# Mutating a nanobody against an amoebozoan Tctex-type dynein light chain

The target is a Tctex-type dynein light chain from Amoebozoa.

Target sequence: MSTEIDQPFVVEEILTIIKEAVEISLQNTVYQHKQVPQWTQSIIDHSLKKISELNNKSYKYIVNCLIFQKTGAGFHTASSCLWDSANDGSCSYRWENKSMHCIISVFGCKI

Starting nanobody, numbered sequentially like the target: DVQLQASGGGSVQAGGSLRLSCVASQNIFEDAAVGWYRQVPGSQRERVALIVFRTILYAGSVEGRFTISRDNAKNSIYLQMNNLKPEDSAVYYCRAIDGRSYWGQGTQVTVSS

The two are predicted to dock like this:
């Protein structure tokens, strides 16, 4: 067996990354329908760039980002994974300001 | 320790152009979110333009008039400001974000009508 062990999916590291991604793109903003597509792309791009720097080449990642306006309407989302619970993982971060919510989720699957 | 030096501000007539530059003391811009913010006295700094990996964000008020770019070989970012308006007058600050924020000291842009 080799002397090095691949790093597993580390929720704390991923969570730090996605919190920064959300703050970069959404700090001091107000919901603007025409801007939201680029804000979601920015959050996803930052997250993927920083995750790639973790050198977990044995993993594939999915990043999902939702931004929706606070209107008083209810919203529900859910996910389920059929995978290897010993090696695969996910985490989510919920953020909000006065005008909107943001939910970013990362799923990591060991290949 | 990373230091950012902004330059290129000045006075210009409405409709004119300016190009701002920001140079980093270390090779940080390639891996950071980088951009320009502006502030008028008594207000919060507002984001003007930001590069986040492959995505570029612009404030709605400057879209189509301003262009941000990055030159990693020169450790520099730029803001080309065209068709300037009096409301663009502000101190412009460059910023790099990579786990923490680094700010330049700012450069004044004044647009007269």
């Amino acid at each position: 067996m080799s002397t090095e062990i691949d790093q597993p999916f580390v929720v704390e590291e991923i969570l730090t990354i996605i919190k920064e991604a959300v703050e970069i793109s959404l700090q001091n903003t107000v919901y603007q329908h025409k801007q939201v597509p680029q804000w979601t792309q920015s959050i996803i791009d930052h997250s993927l760039k920083k995750i790639s720097e973790l050198n977990n080449k044995s993993y594939k990642y999915i990043v999902n980002c939702l931004i929706f306006q606070k209107t008083g309407a209810g919203f529900h989302t859910a996910s389920s994974c059929l995978w290897d619970s010993a090696n695969d993982g996910s985490c989510s971060y919920r953020w909000e300001n006065k005008s909107m919510h943001c939910i970013i989720s990362v799923f990591g699957c060991k290949i | 320790d990373v230091q950012l030096q902004a330059s290129g501000g000045g006075s210009v007539q409405a409709g004119g152009s300016l190009r701002l530059s920001c140079v980093a003391s270390q090779n940080i811009f390639e891996d950071a979110a980088v951009g320009w913010y502006r502030q008028v006295p008594g207000s919060q700094r507002e984001r003007v333009a930001l590069i986040v990996f492959r995505t570029i964000l612009y404030a709605g008020s400057v879209e189509g008039r301003f262009t941000i770019s990055r030159d990693n070989a020169k450790n520099s970012i730029y803001l080309q400001m065209n068709n300037l308006k009096p409301e663009d007058s502000a101190v412009y600050y460059c910023r790099a974000i990579d786990g923490r924020s680094y700010w330049g000291q700012g450069t004044q842009v004044t647009v007269s009508s």

Every structure and outcome here comes from computational prediction, not from an assay.

## L50M

The binder's L50, in CDR2, only grazes target I24. With methionine there, predicted affinity rises, and the mutation is kept. M50 touches I24 just as lightly, but binder R47 now packs against target S25. The flexible side chain may let its neighbours settle closer.

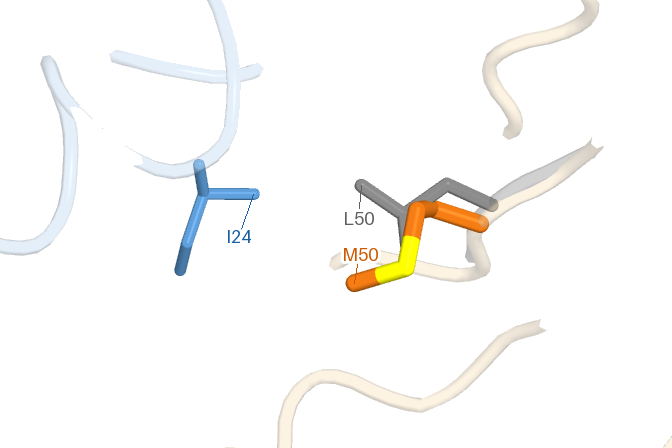
L50M beside target I24, with the old side chain gray, the new one orange and target residues blue. Throughout, dashed lines are the polar contacts of just the one model drawn; the discussion ignores those that don't recur across predictions.

## F53W and D98E

Binder F53 lies against target D45 and K49, while D98 in CDR3 forms a salt bridge with target K50, close to the like-charged E53. Predicted affinity holds level, so neither mutation is adopted. W53 extends to target L48 and E98 keeps the bridge, but binder G99 loses its backbone hydrogen bond to target E20. Gain and loss may cancel.

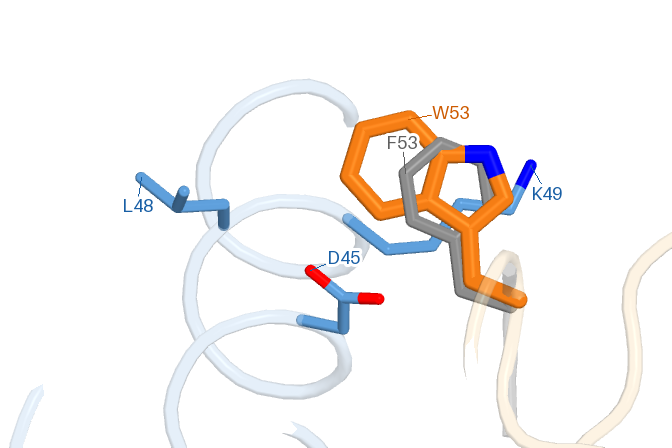
F53W with target D45, L48 and K49.

## F53Y and Y58F

This candidate adds a hydroxyl to F53, which rests on target D45 and K49, and removes one from Y58, whose backbone hydrogen-bonds to target Q38. The pair is predicted to boost binding, and both carry forward. Both positions keep the same contacts, leaving the gain unexplained.

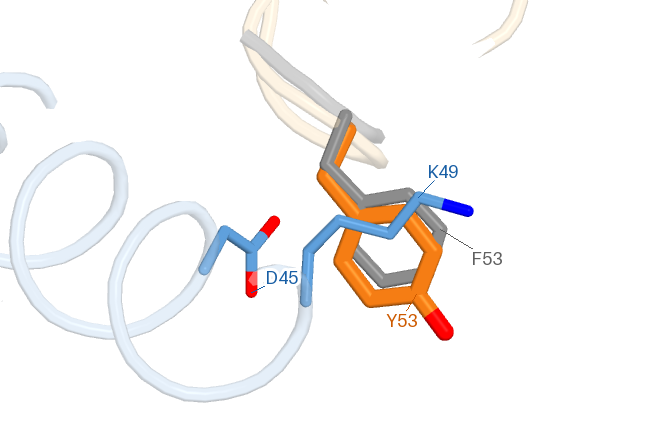
F53Y with target D45 and K49.

## Y53W and F58L

Binder Y53 packs on target D45 and K49, and F58 holds the backbone bond to target Q38. Predicted affinity rises, making this the best design so far. W53 also reaches target L48, the L58 backbone bonds to Q35 as well as Q38, and binder R54 packs against D45. The broader ring plausibly covers more of the helix, though neither mutation can be credited alone.

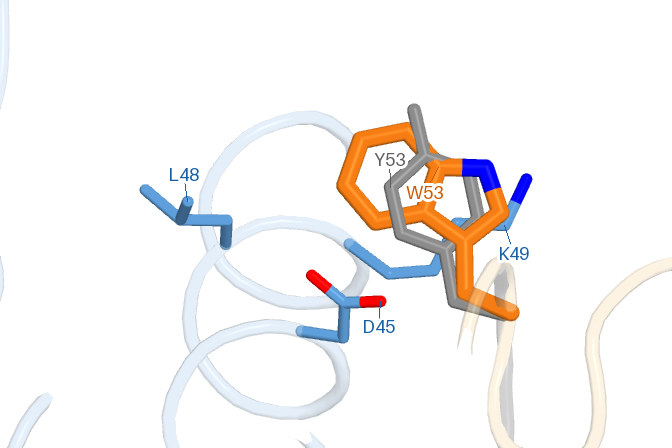
Y53W with target D45, L48 and K49.

## I56D and D98R

Binder I56 brushes target Q38, and D98 pairs with target K50. Predicted affinity falls sharply. D56 remains peripheral, while R98 gives up the salt bridge and merely skims target E20. Binder W53 loses target L48, and binder Q44 loses its hydrogen bond to target N28. Reversing the charge beside K50 is a likely cause, though D56 may contribute.

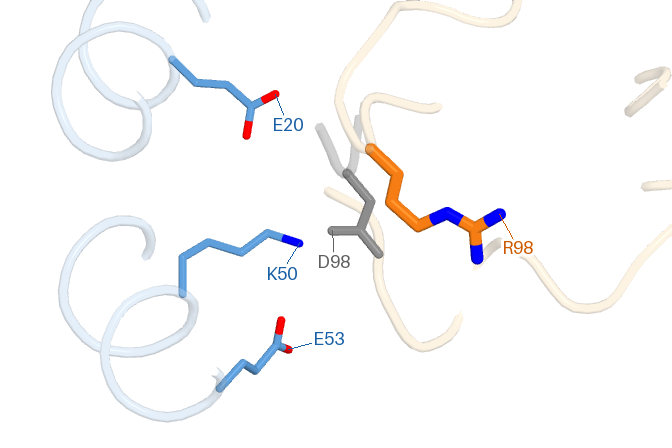
D98R with target E20, K50 and E53.

## L58S and I97R

Binder L58 bonds through its backbone to target Q35 and Q38, and I97 in CDR3 packs against target E20 and I24. Together the mutations are predicted to diminish binding greatly. No reliable pose emerges, so new contacts are unknown. Arginine may be a poor substitute for a compact hydrophobe against I24, even with acidic residues nearby.

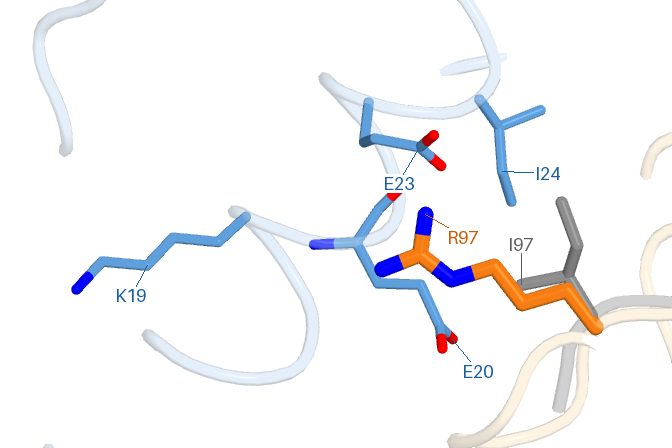
I97R, overlaid on the earlier design's pose, with target K19, E20, E23 and I24.

## D31E and A33N

In CDR1, D31 forms a salt bridge with target K49, and A33 lightly touches target I24 and H46. This candidate brings a steep fall in predicted affinity. E31 keeps the bridge and N33 hydrogen-bonds to H46, but binder I97 leaves target E20 and the Q44 bond to target N28 disappears. The longer side chains may nudge the binder out of position.

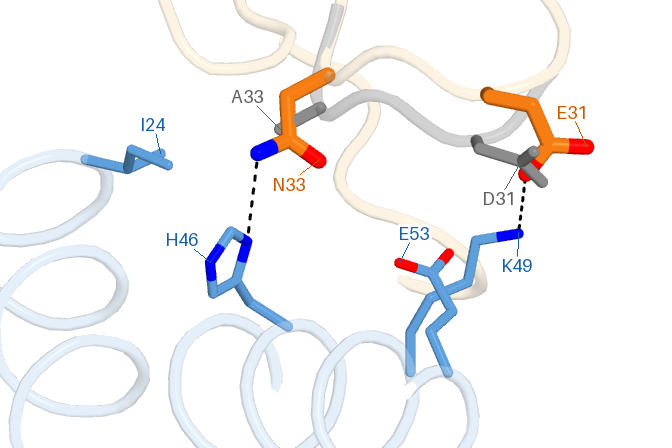
D31E and A33N with target I24, H46, K49 and E53.

## G99T

The backbone of binder G99 hydrogen-bonds to target E20. Threonine is predicted to diminish binding. T99 loses that bond and only grazes target K50. The loop probably needs glycine's small size or conformational freedom to reach E20.

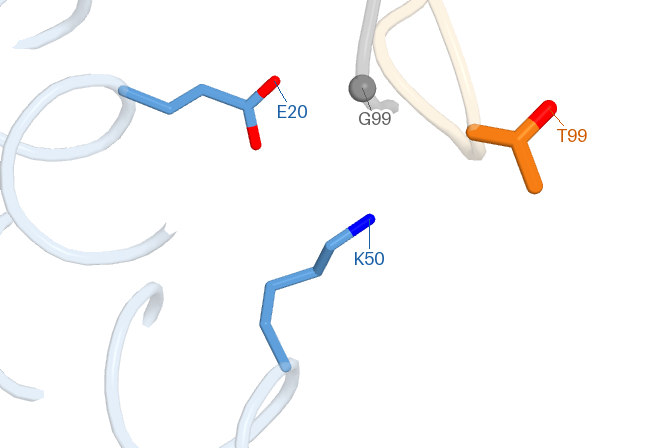
G99T with target E20 and K50.

## M50W and A59H

Binder M50 and A59 make only slight contact with target I24 and Q35, respectively. With both enlarged, predicted affinity falls a long way, and the complex cannot be modelled with confidence. Light contact need not mean spare room: either ring could crowd the interface or distort CDR2.

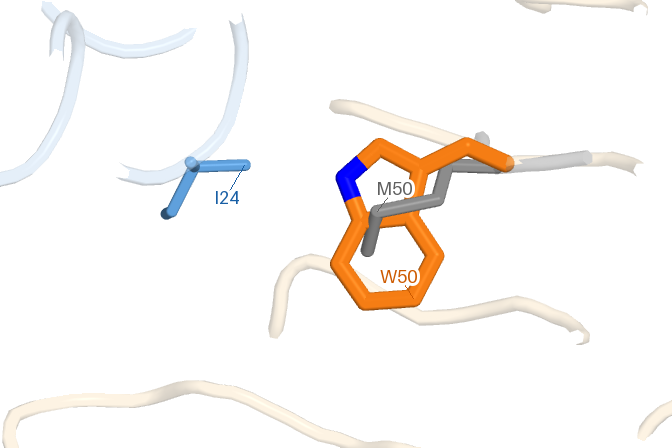
M50W beside target I24.

## L57Y

Binder L57 nestles against target Q38, W39 and S42. This single mutation is predicted to diminish binding severely and leaves no dependable pose. The site seems to suit a branched aliphatic side chain, with tyrosine probably too long and rigid to fit.

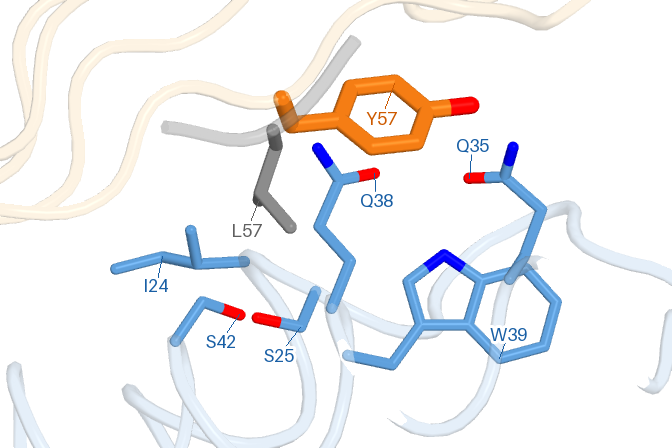
L57Y with target I24, S25, Q35, Q38, W39 and S42.

## T55D and D98Y

Binder T55 packs on target Q41, S42 and D45, hydrogen-bonding to D45 and the Q41 backbone. D98 supplies the salt bridge to target K50. Predicted affinity falls drastically, and the binder's placement becomes uncertain. Aspartate would put a negative charge beside D45, and tyrosine cannot form the bridge, so either could be responsible.

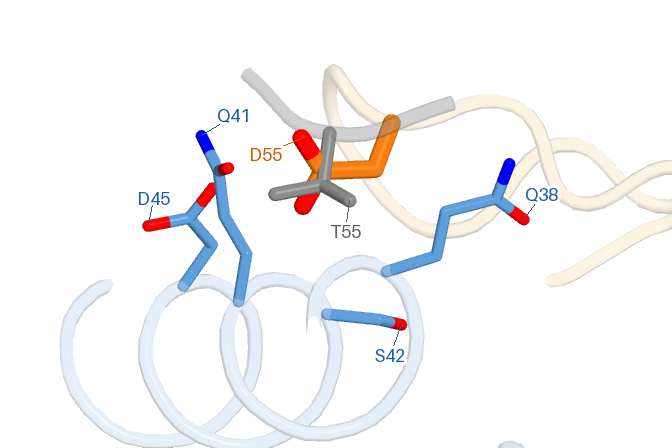
T55D with target Q38, Q41, S42 and D45.

## W53R and I97P

Binder W53 covers target D45, L48 and K49, while I97 rests on target E20 and I24. The result is a large fall in predicted affinity, without a trustworthy pose. Arginine would bring positive charge near K49 in place of an aromatic face, and proline could bend CDR3. Their effects cannot be separated.

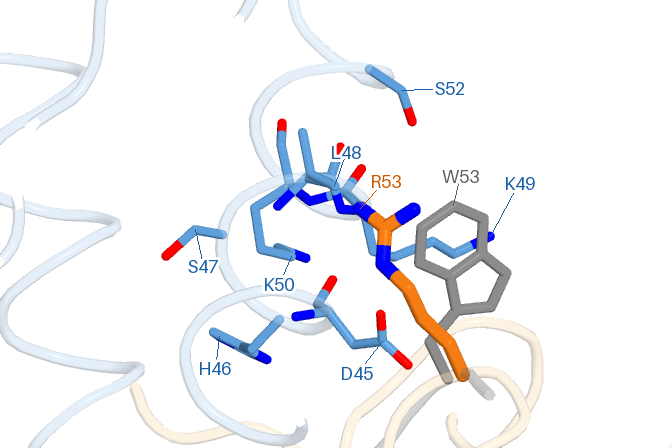
W53R, overlaid on the earlier design's pose, with target D45, H46, S47, L48, K49, K50 and S52.

## L58R

Binder L58 meets target Q35 and Q38 through backbone hydrogen bonds. Arginine leaves predicted affinity essentially unchanged, and leucine stays. R58 preserves those bonds, suggesting that the side chain has some latitude provided the backbone stays in place.

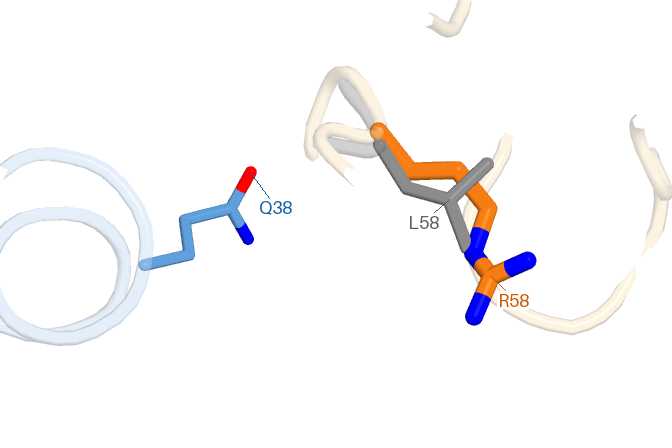
L58R beside target Q38.

## L57Y and I97N

Binder L57 packs on target Q38, W39 and S42, and I97 on target E20 and I24. Predicted affinity falls heavily, with no convincing pose. L57Y alone has a similar effect, so this candidate says little about N97 except that it offers no rescue.

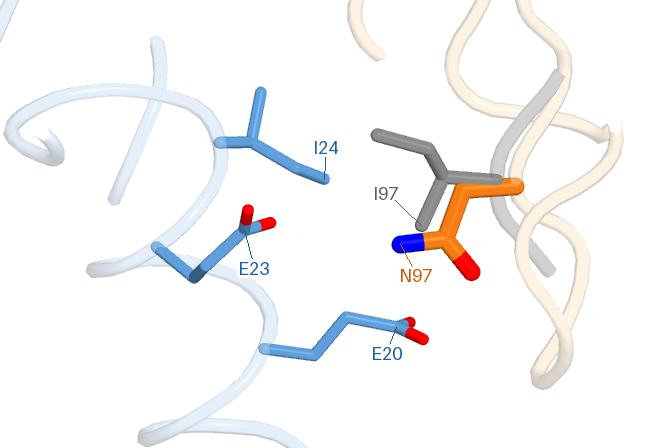
I97N, overlaid on the earlier design's pose, with target E20, E23 and I24.

## L58W and A59Y

Binder L58 has backbone bonds to target Q35 and Q38, and A59 just reaches Q35. The two aromatics are predicted to diminish binding strongly. Y59 hydrogen-bonds to the target's S25 backbone and packs on T29, but W58 loses the backbone bonds, as does binder R54 with target D45. The added bulk appears to shift CDR2, costing more than the new contacts return.

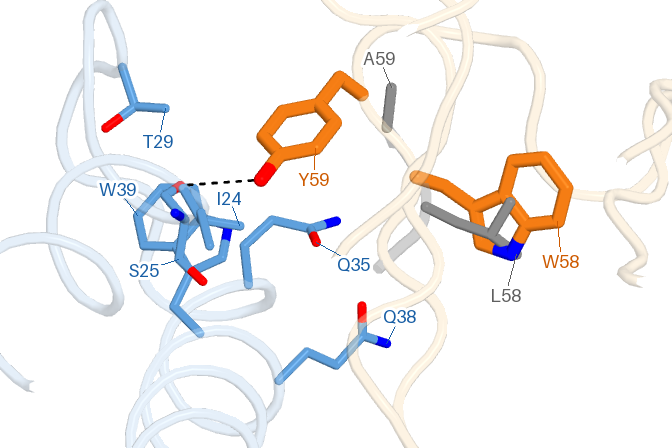
L58W and A59Y with target I24, S25, T29, Q35, Q38 and W39.

## D31S and L57D

Binder D31 pairs with target K49, and L57 sits against target Q38, W39 and S42. Predicted affinity falls far below that of the best design so far. S31 forms no salt bridge, D57 keeps only Q38, and binder R54 loosens its hold on target D45. Losing the charge pair and placing an acid where leucine met W39 are both plausible causes.

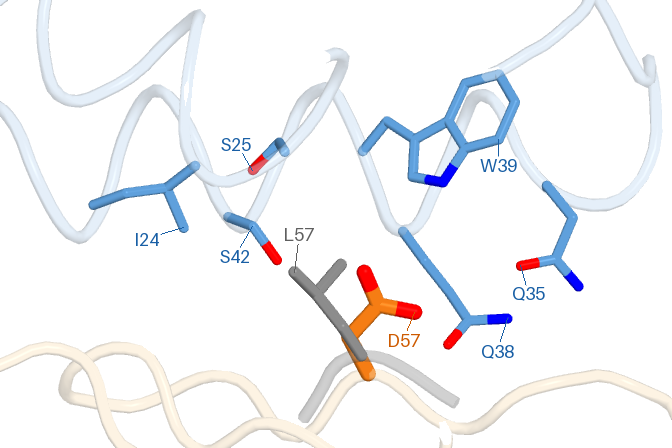
L57D with target I24, S25, Q35, Q38, W39 and S42.

## W53T and R100N

Binder W53 spans target D45, L48 and K49, whereas R100 scarcely touches target E20. The pair is predicted to diminish binding substantially, and the pose is unresolved. Threonine is probably too small to replace the ring, although losing R100's charge near E20 may also matter.

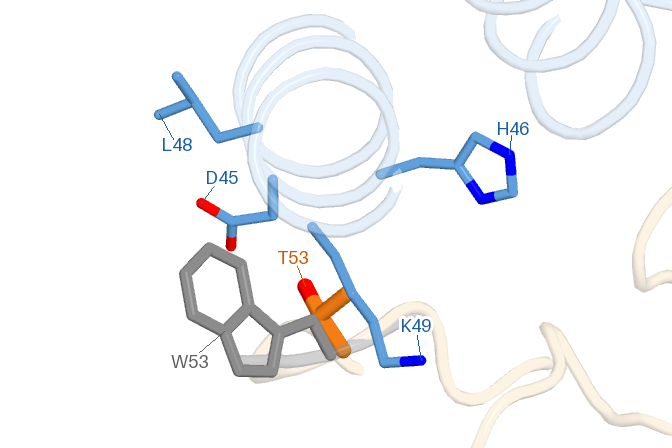
W53T with target D45, H46, L48 and K49.

## The final design and what the target favors

The best design overall comes from the Y53W and F58L candidate. It differs from the start by L50M, F53W and Y58L, with much higher predicted affinity and a confidently modelled interface.

Final sequence: DVQLQASGGGSVQAGGSLRLSCVASQNIFEDAAVGWYRQVPGSQRERVAMIVWRTILLAGSVEGRFTISRDNAKNSIYLQMNNLKPEDSAVYYCRAIDGRSYWGQGTQVTVSS

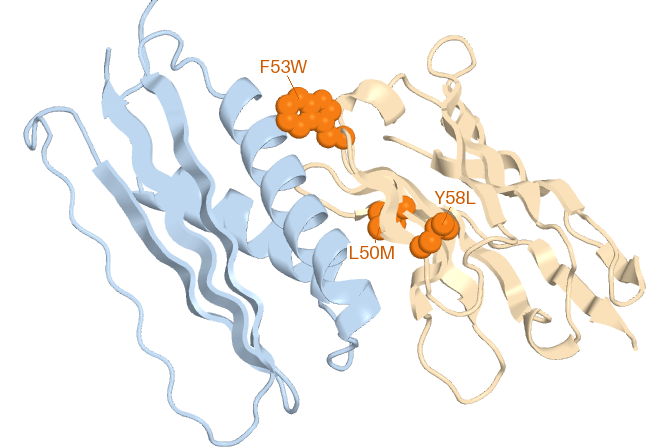
The final complex, with the target pale blue, the binder pale orange and side chains that differ from the start as orange spheres.

The predictions favor a CDR2 fitted closely along the target helix from Q35 to K49. That means an aromatic at binder position 53, with tryptophan reaching target L48, and leucine at 57 against target W39. Binder R54 and T55 supply a positive charge and hydrogen bonds to target D45. Position 58 accepts leucine or arginine, with its backbone bonded to target Q35 and Q38.

Elsewhere, the favored design keeps acids at binder 31 and 98 for target K49 and K50, and R95 for target E23. It has methionine at 50 and isoleucine at 97 near target I24, and glycine at 99 for the backbone bond to target E20. Framework residues Q44 and R47 hydrogen-bond to target N28 and the I24–S25 backbone.

The clearest mutations to avoid are L57Y and G99T, each unfavorable on its own. Evidence from paired mutations also argues against bulky rings at binder 50 or 59, enlarging both 31 and 33, acids at 55 or 57, removing the acids at 31 or 98, and replacing the hydrophobic side chains at 53 or 97 with polar ones.